The target was a putative 3-methyladenine DNA glycosylase from bacteria, a type of enzyme that removes alkylated bases from DNA.

Target sequence: MVKSFPLPRSFYDRPTLTVARELIGARLVRILGGVKLVGLITETEAYIGEEDLACHAKAGLTKRTAPMYGPPGHAYVYFTYGNHWMLNAVTEKEGFPAAVLIRAIQPVEGTNVMAERRQGRDTFGPGKLTQAMGIAKSENNADLTESGSPLRIEAGIFVPDSSVTIGVRVGLNSVPEPWKSKPWRFLVKGHVIASRSLAKQSPTNQEIASSGKSPSSQ

The site lay across the target's N-terminal segment (Lys3 to Glu22), a loop (Gly156 to Ser163) and a largely helical stretch (His191 to Lys200), and it mixed nonpolar side chains with charges of both signs. The binder was a helical miniprotein of 69 residues.

Starting sequence: MDVFPESEENEKLSDDELLLKFIIKYREYLEEYVKAQGDNADDEKIAEKVEELNEEQTKAFEKRLEKRQ

A model of the two together, with the target as the first chain:
Amino acid sequence: MVKSFPLPRSFYDRPTLTVARELIGARLVRILGGVKLVGLITETEAYIGEEDLACHAKAGLTKRTAPMYGPPGHAYVYFTYGNHWMLNAVTEKEGFPAAVLIRAIQPVEGTNVMAERRQGRDTFGPGKLTQAMGIAKSENNADLTESGSPLRIEAGIFVPDSSVTIGVRVGLNSVPEPWKSKPWRFLVKGHVIASRSLAKQSPTNQEIASSGKSPSSQ
Amino acid sequence: MDVFPESEENEKLSDDELLLKFIIKYREYLEEYVKAQGDNADDEKIAEKVEELNEEQTKAFEKRLEKRQ
């Protein structure tokens, strides 16, 4: 069994785009009811500052956005209309509101529990992965850097740039330019990340075309 | 190959600082490795080698951190 340590606070206290890129391939770890769940992060998006009109911080410091302004390496978890919790990792220095949205994982440990929670459906979507891992309001503002935290991110596999697609963020149809088209989304190409831990899963849609076409909203 | 060799400077770092430095250096190594393969290389063979390197280097580094405790 490979033992890993949480990524340190200094990892998150870096430019948000750097963190978003480098979280690709990292291990998202959740301890749920005594069971360890692990997914490799396969898709991220960066949300940077009050000037980013796609970022919640455009509204400034509020009760909801307070985690984004806090110390880096904390979770920012919020509920979206009609369905799902969204998990973000807070980045950059305290006082500057920025975060990385975790949009997709490849399950690698505790896969039977995640599959049961998803009723056999996939985890490629920000609301899908949080349902799979039991991430909700109680995880908001959790310290991802604490040893033994039941929600944390650990070093995983390192994915080279040639294996990552950079594109526009998803679901920003109503957001004005230039923010709508910022290339602030990172996605692992196809089969580059292979599960090494357990039973193989059916292929899923992990690849986004490199033609520059915006992904449809989900 | 030892992508992140032991050194007097690295031994003075805390475990958190060492982990961050490893993450950065190993990523730089993989980028250079993939770049050096050029356009003629077999993409599937490159992906297999990258998976091997990831496993080997991560395990070696974790053992190194365990020895420091």

All structures and effects described here were computed by a prediction model, and none was measured. Each candidate was made from, and compared with, the best design at that point, termed the parent sequence. Mutations always refer to the binder.

The first candidate, F22R, replaced an aromatic residue in helix 2 with a cation. Phe22 had no assignable contacts, because the starting design could not be placed reliably on the target. The mutation was computed to be unfavorable and was discarded. Placement remained uncertain, leaving no structural explanation.

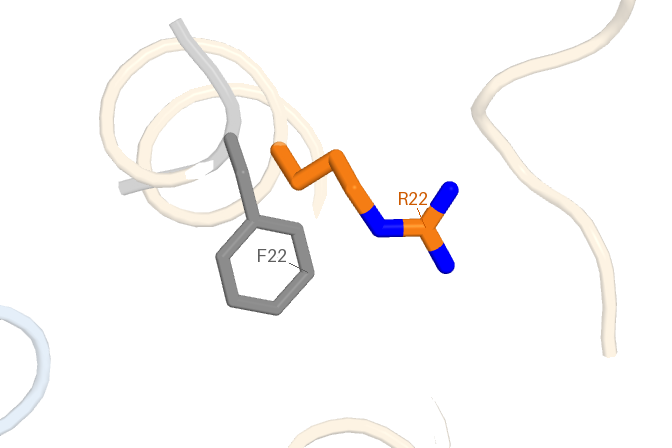
F22R, with no target residue near enough to draw; close-ups show the old side chain in gray, the new one in orange and target residues in blue. Only one of the repeated predictions is pictured each time, with dashes for its possible hydrogen bonds; a bond that most other predictions lack is treated as absent in the text.

V50K put a long, charged side chain in place of a small nonpolar one in helix 3, whose partners were likewise unknown. Predicted binding was weaker, and the parent sequence was retained. The model again settled on no binding mode from which to read a cause.

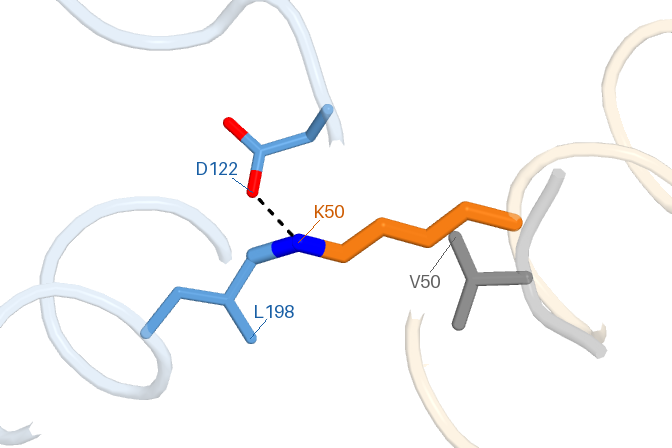
V50K, with target Asp122 and Leu198.

R27I+E66L exchanged charged residues in helices 2 and 3, neither with defined contacts, for aliphatic ones. The pair was predicted to impair binding and was dropped. The added hydrophobicity yielded no dependable pose, and the two effects could not be separated.

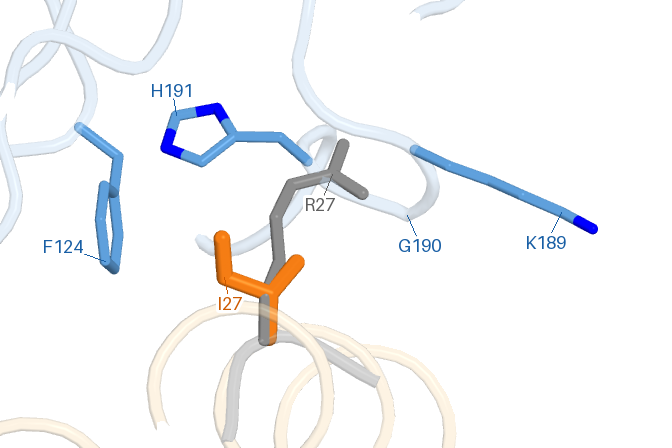
R27I, with target Phe124, Lys189, Gly190 and His191.

L20M+F22R combined the arginine substitution with a more flexible side chain at position 20, both in the still unplaced helix 2. This candidate was predicted to diminish binding and was set aside. Its pose was also unresolved, and since F22R had been unfavorable alone, little could be learned about methionine.

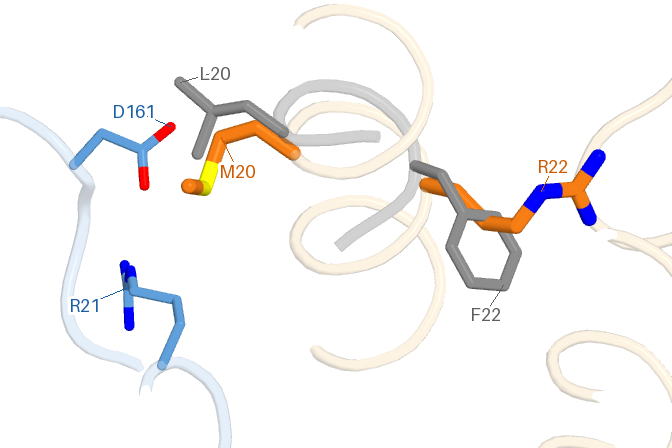
L20M+F22R, with target Arg21 and Asp161.

K59E reversed a charge in helix 3, where Lys59 had no established partner. The mutation was predicted to improve binding and entered the parent sequence. The binder now took up a defined pose, although Glu59 itself made no persistent target contact. A more negative surface may have suited the basic residues around the site, but no direct interaction demonstrated this.

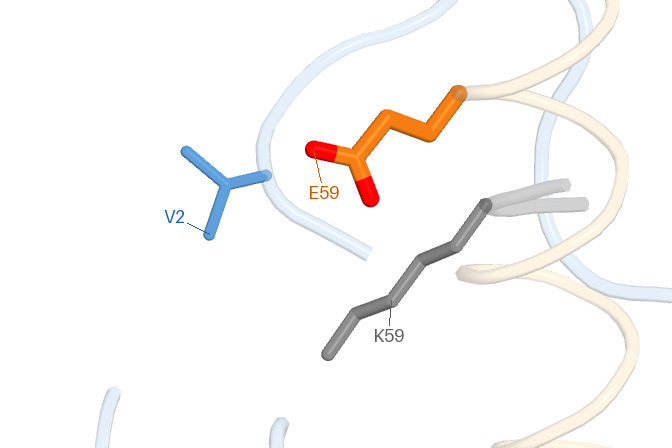
K59E, with target Val2.

E51A+A60L altered two positions in helix 3. Glu51 had hydrogen-bonded to the target's Ser195 and Ser197 and to the backbone of Arg196 and Ser197, whereas Ala60 had no lasting contact. Predicted binding was much weaker, and the pair was rejected. The defined pose disappeared. Loss of the hydrogen bonds, the bulk of leucine, or both could have been responsible.

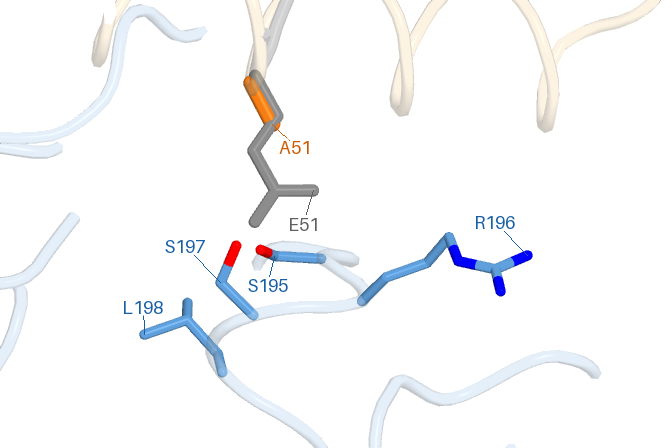
E51A, overlaid on the parent's pose, with target Ser195, Arg196, Ser197 and Leu198.

Y26E replaced a helix 2 tyrosine that did not consistently touch the target. It was computed to be favorable and was carried forward. Glu26 found no regular partner either, so the contacts did not explain the gain, though an electrostatic benefit from added negative charge was again possible.

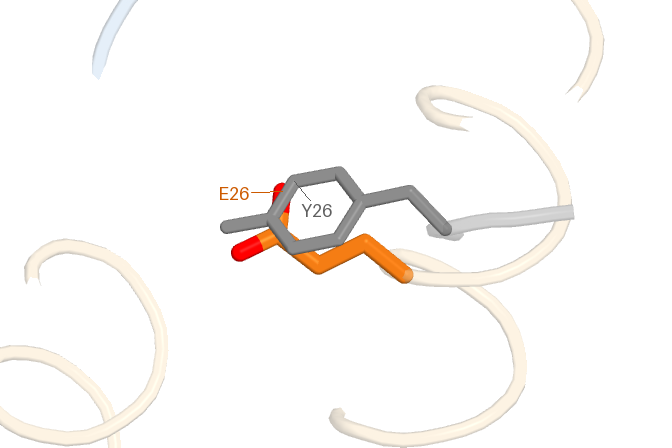
Y26E, with no target residue near enough to draw.

In D39N+N54Q, a loop aspartate without stable target contacts was neutralized, and Asn54 in helix 3, which only grazed the target's Gly156 and Phe158, was lengthened by one methylene. The candidate was predicted to boost binding and became the parent sequence. Gln54 hydrogen-bonded to the backbone of Gly156 and Phe158, the binder's Leu19 gained contact with target Phe5, and Asn39 remained unengaged. The longer amide plausibly reached backbone groups that asparagine could not, although neither mutation was tested alone.

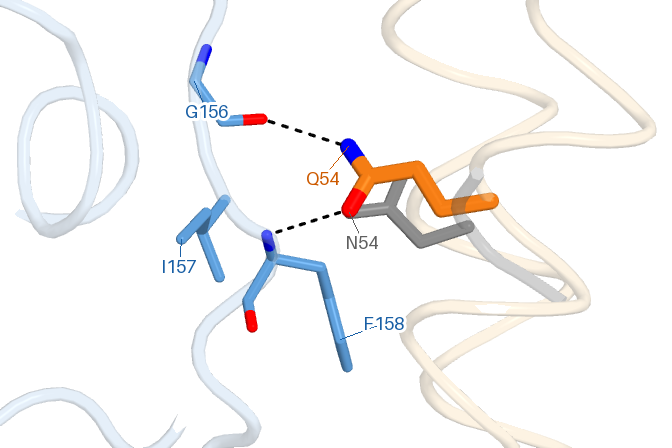
N54Q, with target Gly156, Ile157 and Phe158.

E62H changed a helix 3 glutamate that rested against the target's Lys3. The substitution was computed to be strongly unfavorable and was not kept. The binder adopted another pose, in which His62 hydrogen-bonded to the backbone of target Val108. A carboxylate complements lysine in a way that a mostly neutral imidazole cannot, which may have helped to hold the earlier arrangement.

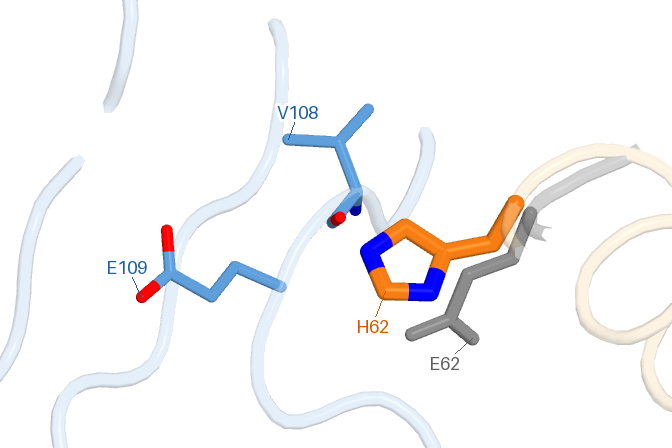
E62H, with the parent overlaid on the new pose and target Val108 and Glu109 drawn.

E44P+E51A paired proline at a noncontacting position early in helix 3 with the removal of Glu51, still hydrogen-bonded to the target's Ser195, Arg196 and Ser197. Predicted binding was stronger, and both mutations joined the parent sequence. Pro44 made no sustained contact, and Ala51 only brushed target Arg196, Ala199 and Lys200. The binder's Glu48 lost contact with Arg196, but Gln54 gained a hydrogen bond to it, while Glu31 and Asn39 met target Pro160 and Ser162, respectively. The Glu51 hydrogen bonds were thus dispensable in this background. Proline may have favored the start of the helix, and alanine may have let the binder settle against the target loop. The contrast with E51A+A60L could have reflected either the accompanying mutation or the changed parent.

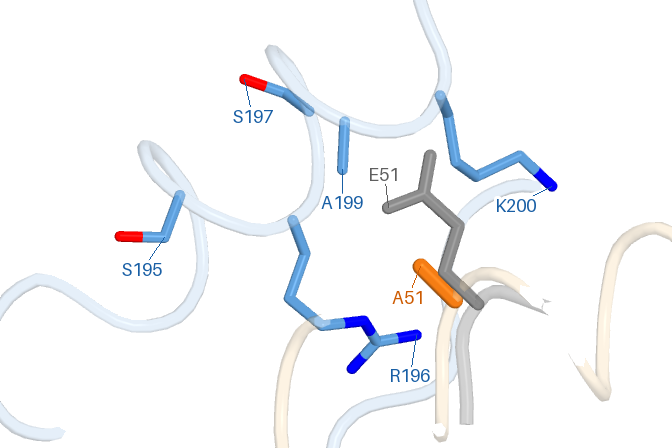
E51A, with target Ser195, Arg196, Ser197, Ala199 and Lys200.

L19A truncated the helix 2 leucine that lay against the target's Phe5 and Pro8. It was predicted to impair binding severely, and leucine was retained. The binder relocated, leaving Ala19 in marginal contact with target Leu40, Gln106 and Val108. A methyl group was probably too small to cover the two nonpolar rings, suggesting that Leu19 served as an anchor.

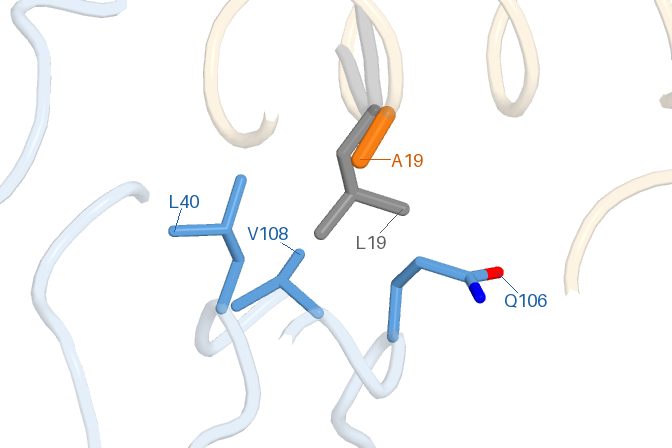
L19A, with the parent overlaid on the new pose and target Leu40, Gln106 and Val108 drawn.

R27L+L30W modified two helix 2 residues that both contacted target Phe158. Arg27 also lay against the target's Glu22, near the like charge of Arg21. Predicted binding was far weaker, and the candidate was discarded. No reliable pose remained. Any relief of repulsion may have been outweighed by losing a cation beside Glu22 or by crowding Phe158 with an indole ring, but neither cause was isolated.

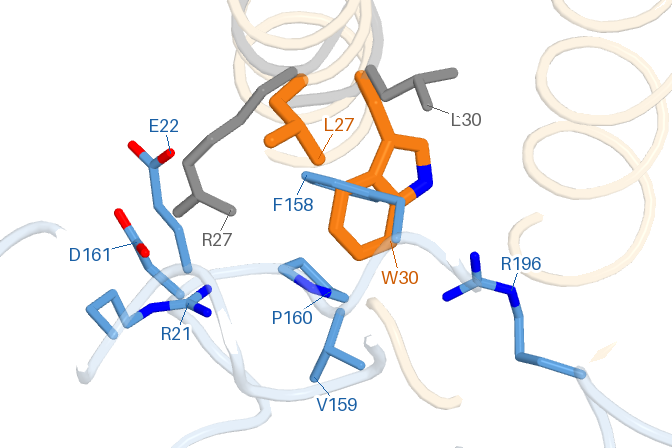
R27L+L30W, overlaid on the parent's pose, with target residues including Arg21, Glu22, Phe158 and Pro160.

A60T introduced a small, branched polar residue at a helix 3 position with no regular target partner. Predicted binding was essentially unchanged, so the parent sequence stood. Thr60 also stayed out of the interface, which probably explained the tolerance. A new contact between the binder's Ile23 and target Phe11 brought no evident advantage.

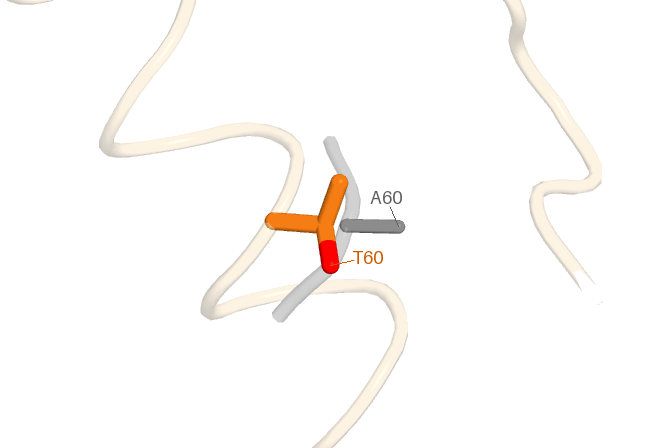
A60T, with no target residue near enough to draw.

E6D+L19A shortened a noncontacting loop glutamate together with the leucine covering target Phe5 and Pro8. The combination was predicted to diminish binding greatly and was rejected. Asp6 formed no stable contact, and in the altered pose Ala19 again skimmed target Leu40, Gln106 and Val108. L19A alone had behaved similarly and was sufficient to account for the result.

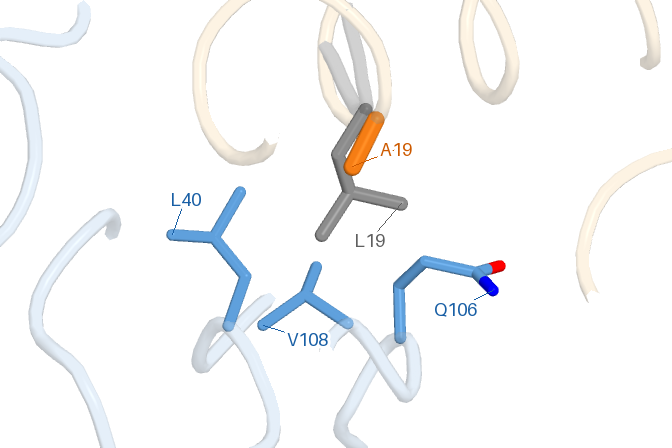
L19A from E6D+L19A, with target Leu40, Gln106 and Val108.

L19A+A60T removed the same leucine from Phe5 and Pro8 while substituting the noncontacting Ala60. It was computed to be highly unfavorable and was not adopted. The binder shifted as before, with Ala19 near the same target residues and Thr60 unengaged. Because A60T alone had been neutral, the loss most likely arose at position 19.

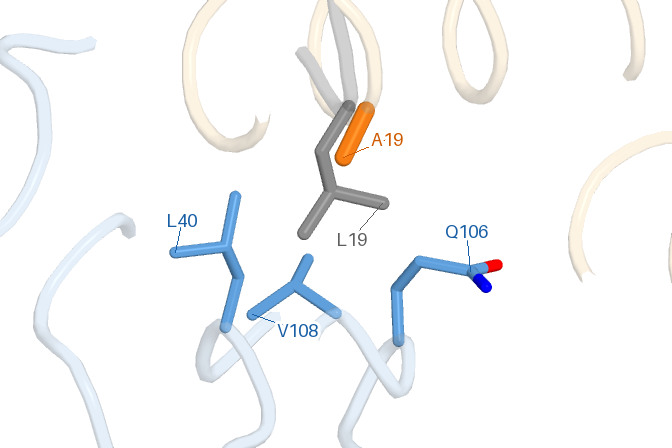
L19A from L19A+A60T, with target Leu40, Gln106 and Val108.

E28K+A60T joined a charge reversal in helix 2 to the threonine substitution, at positions that both lacked persistent target contacts. The pair was computed to be about neutral and was not carried forward. Neither new residue engaged the target. The tolerance of Lys28 suggested that net charge alone was an incomplete explanation for the predicted gains from K59E and Y26E.

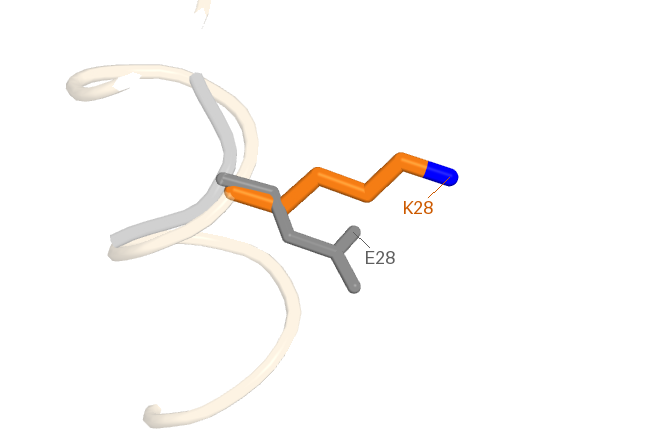
E28K, with no target residue near enough to draw.

The best design overall was therefore Y26E+D39N+E44P+E51A+N54Q+K59E. Its predicted binding was much stronger than that of the starting design, and its interface was modelled with confidence.

Final sequence: MDVFPESEENEKLSDDELLLKFIIKEREYLEEYVKAQGNNADDPKIAEKVAELQEEQTEAFEKRLEKRQ

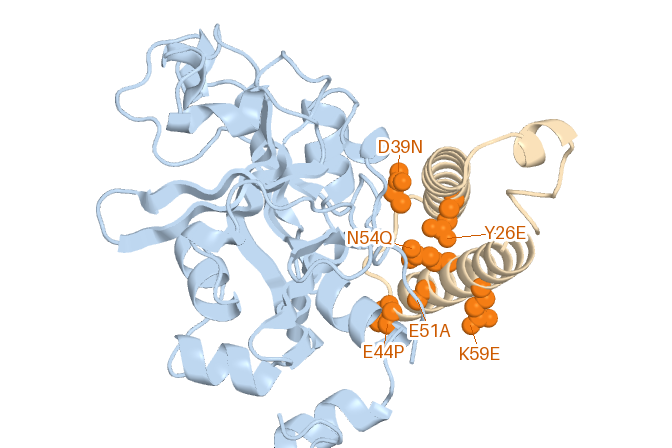
The final complex, with the target in pale blue, the binder in pale orange and side chains that differ from the start as orange spheres.

Taken together, the predictions favored a binder that covered two nonpolar patches. At the target's N-terminal patch, the best-supported requirement was a leucine-sized side chain at binder position 19, against Phe5 and Pro8. Beside it, Asp16 met target Pro8, and Leu20 met Ser10, Phe11 and Arg14. At the loop patch, the binder's Arg27, Leu30, Glu31 and Val50 surrounded target Phe158, while Glu31 and Val34 covered Pro160. Most of these supporting positions were never varied singly in a defined pose.

The favored polar features were a long amide at position 54, reaching the target's Gly156 and Phe158 backbone and Arg196, and a glutamate at position 62 beside target Lys3. Glutamates at 26 and 59 helped predicted binding without direct contact, and alanine at 51 was favored in company with Pro44. The predictions argued against shrinking Leu19, placing histidine at 62, or combining leucine at 27 with tryptophan at 30. Like charges remained between binder Arg27 and target Arg21, and between binder Glu31 and target Asp161, but both binder residues also made packing contacts that a replacement would probably need to preserve.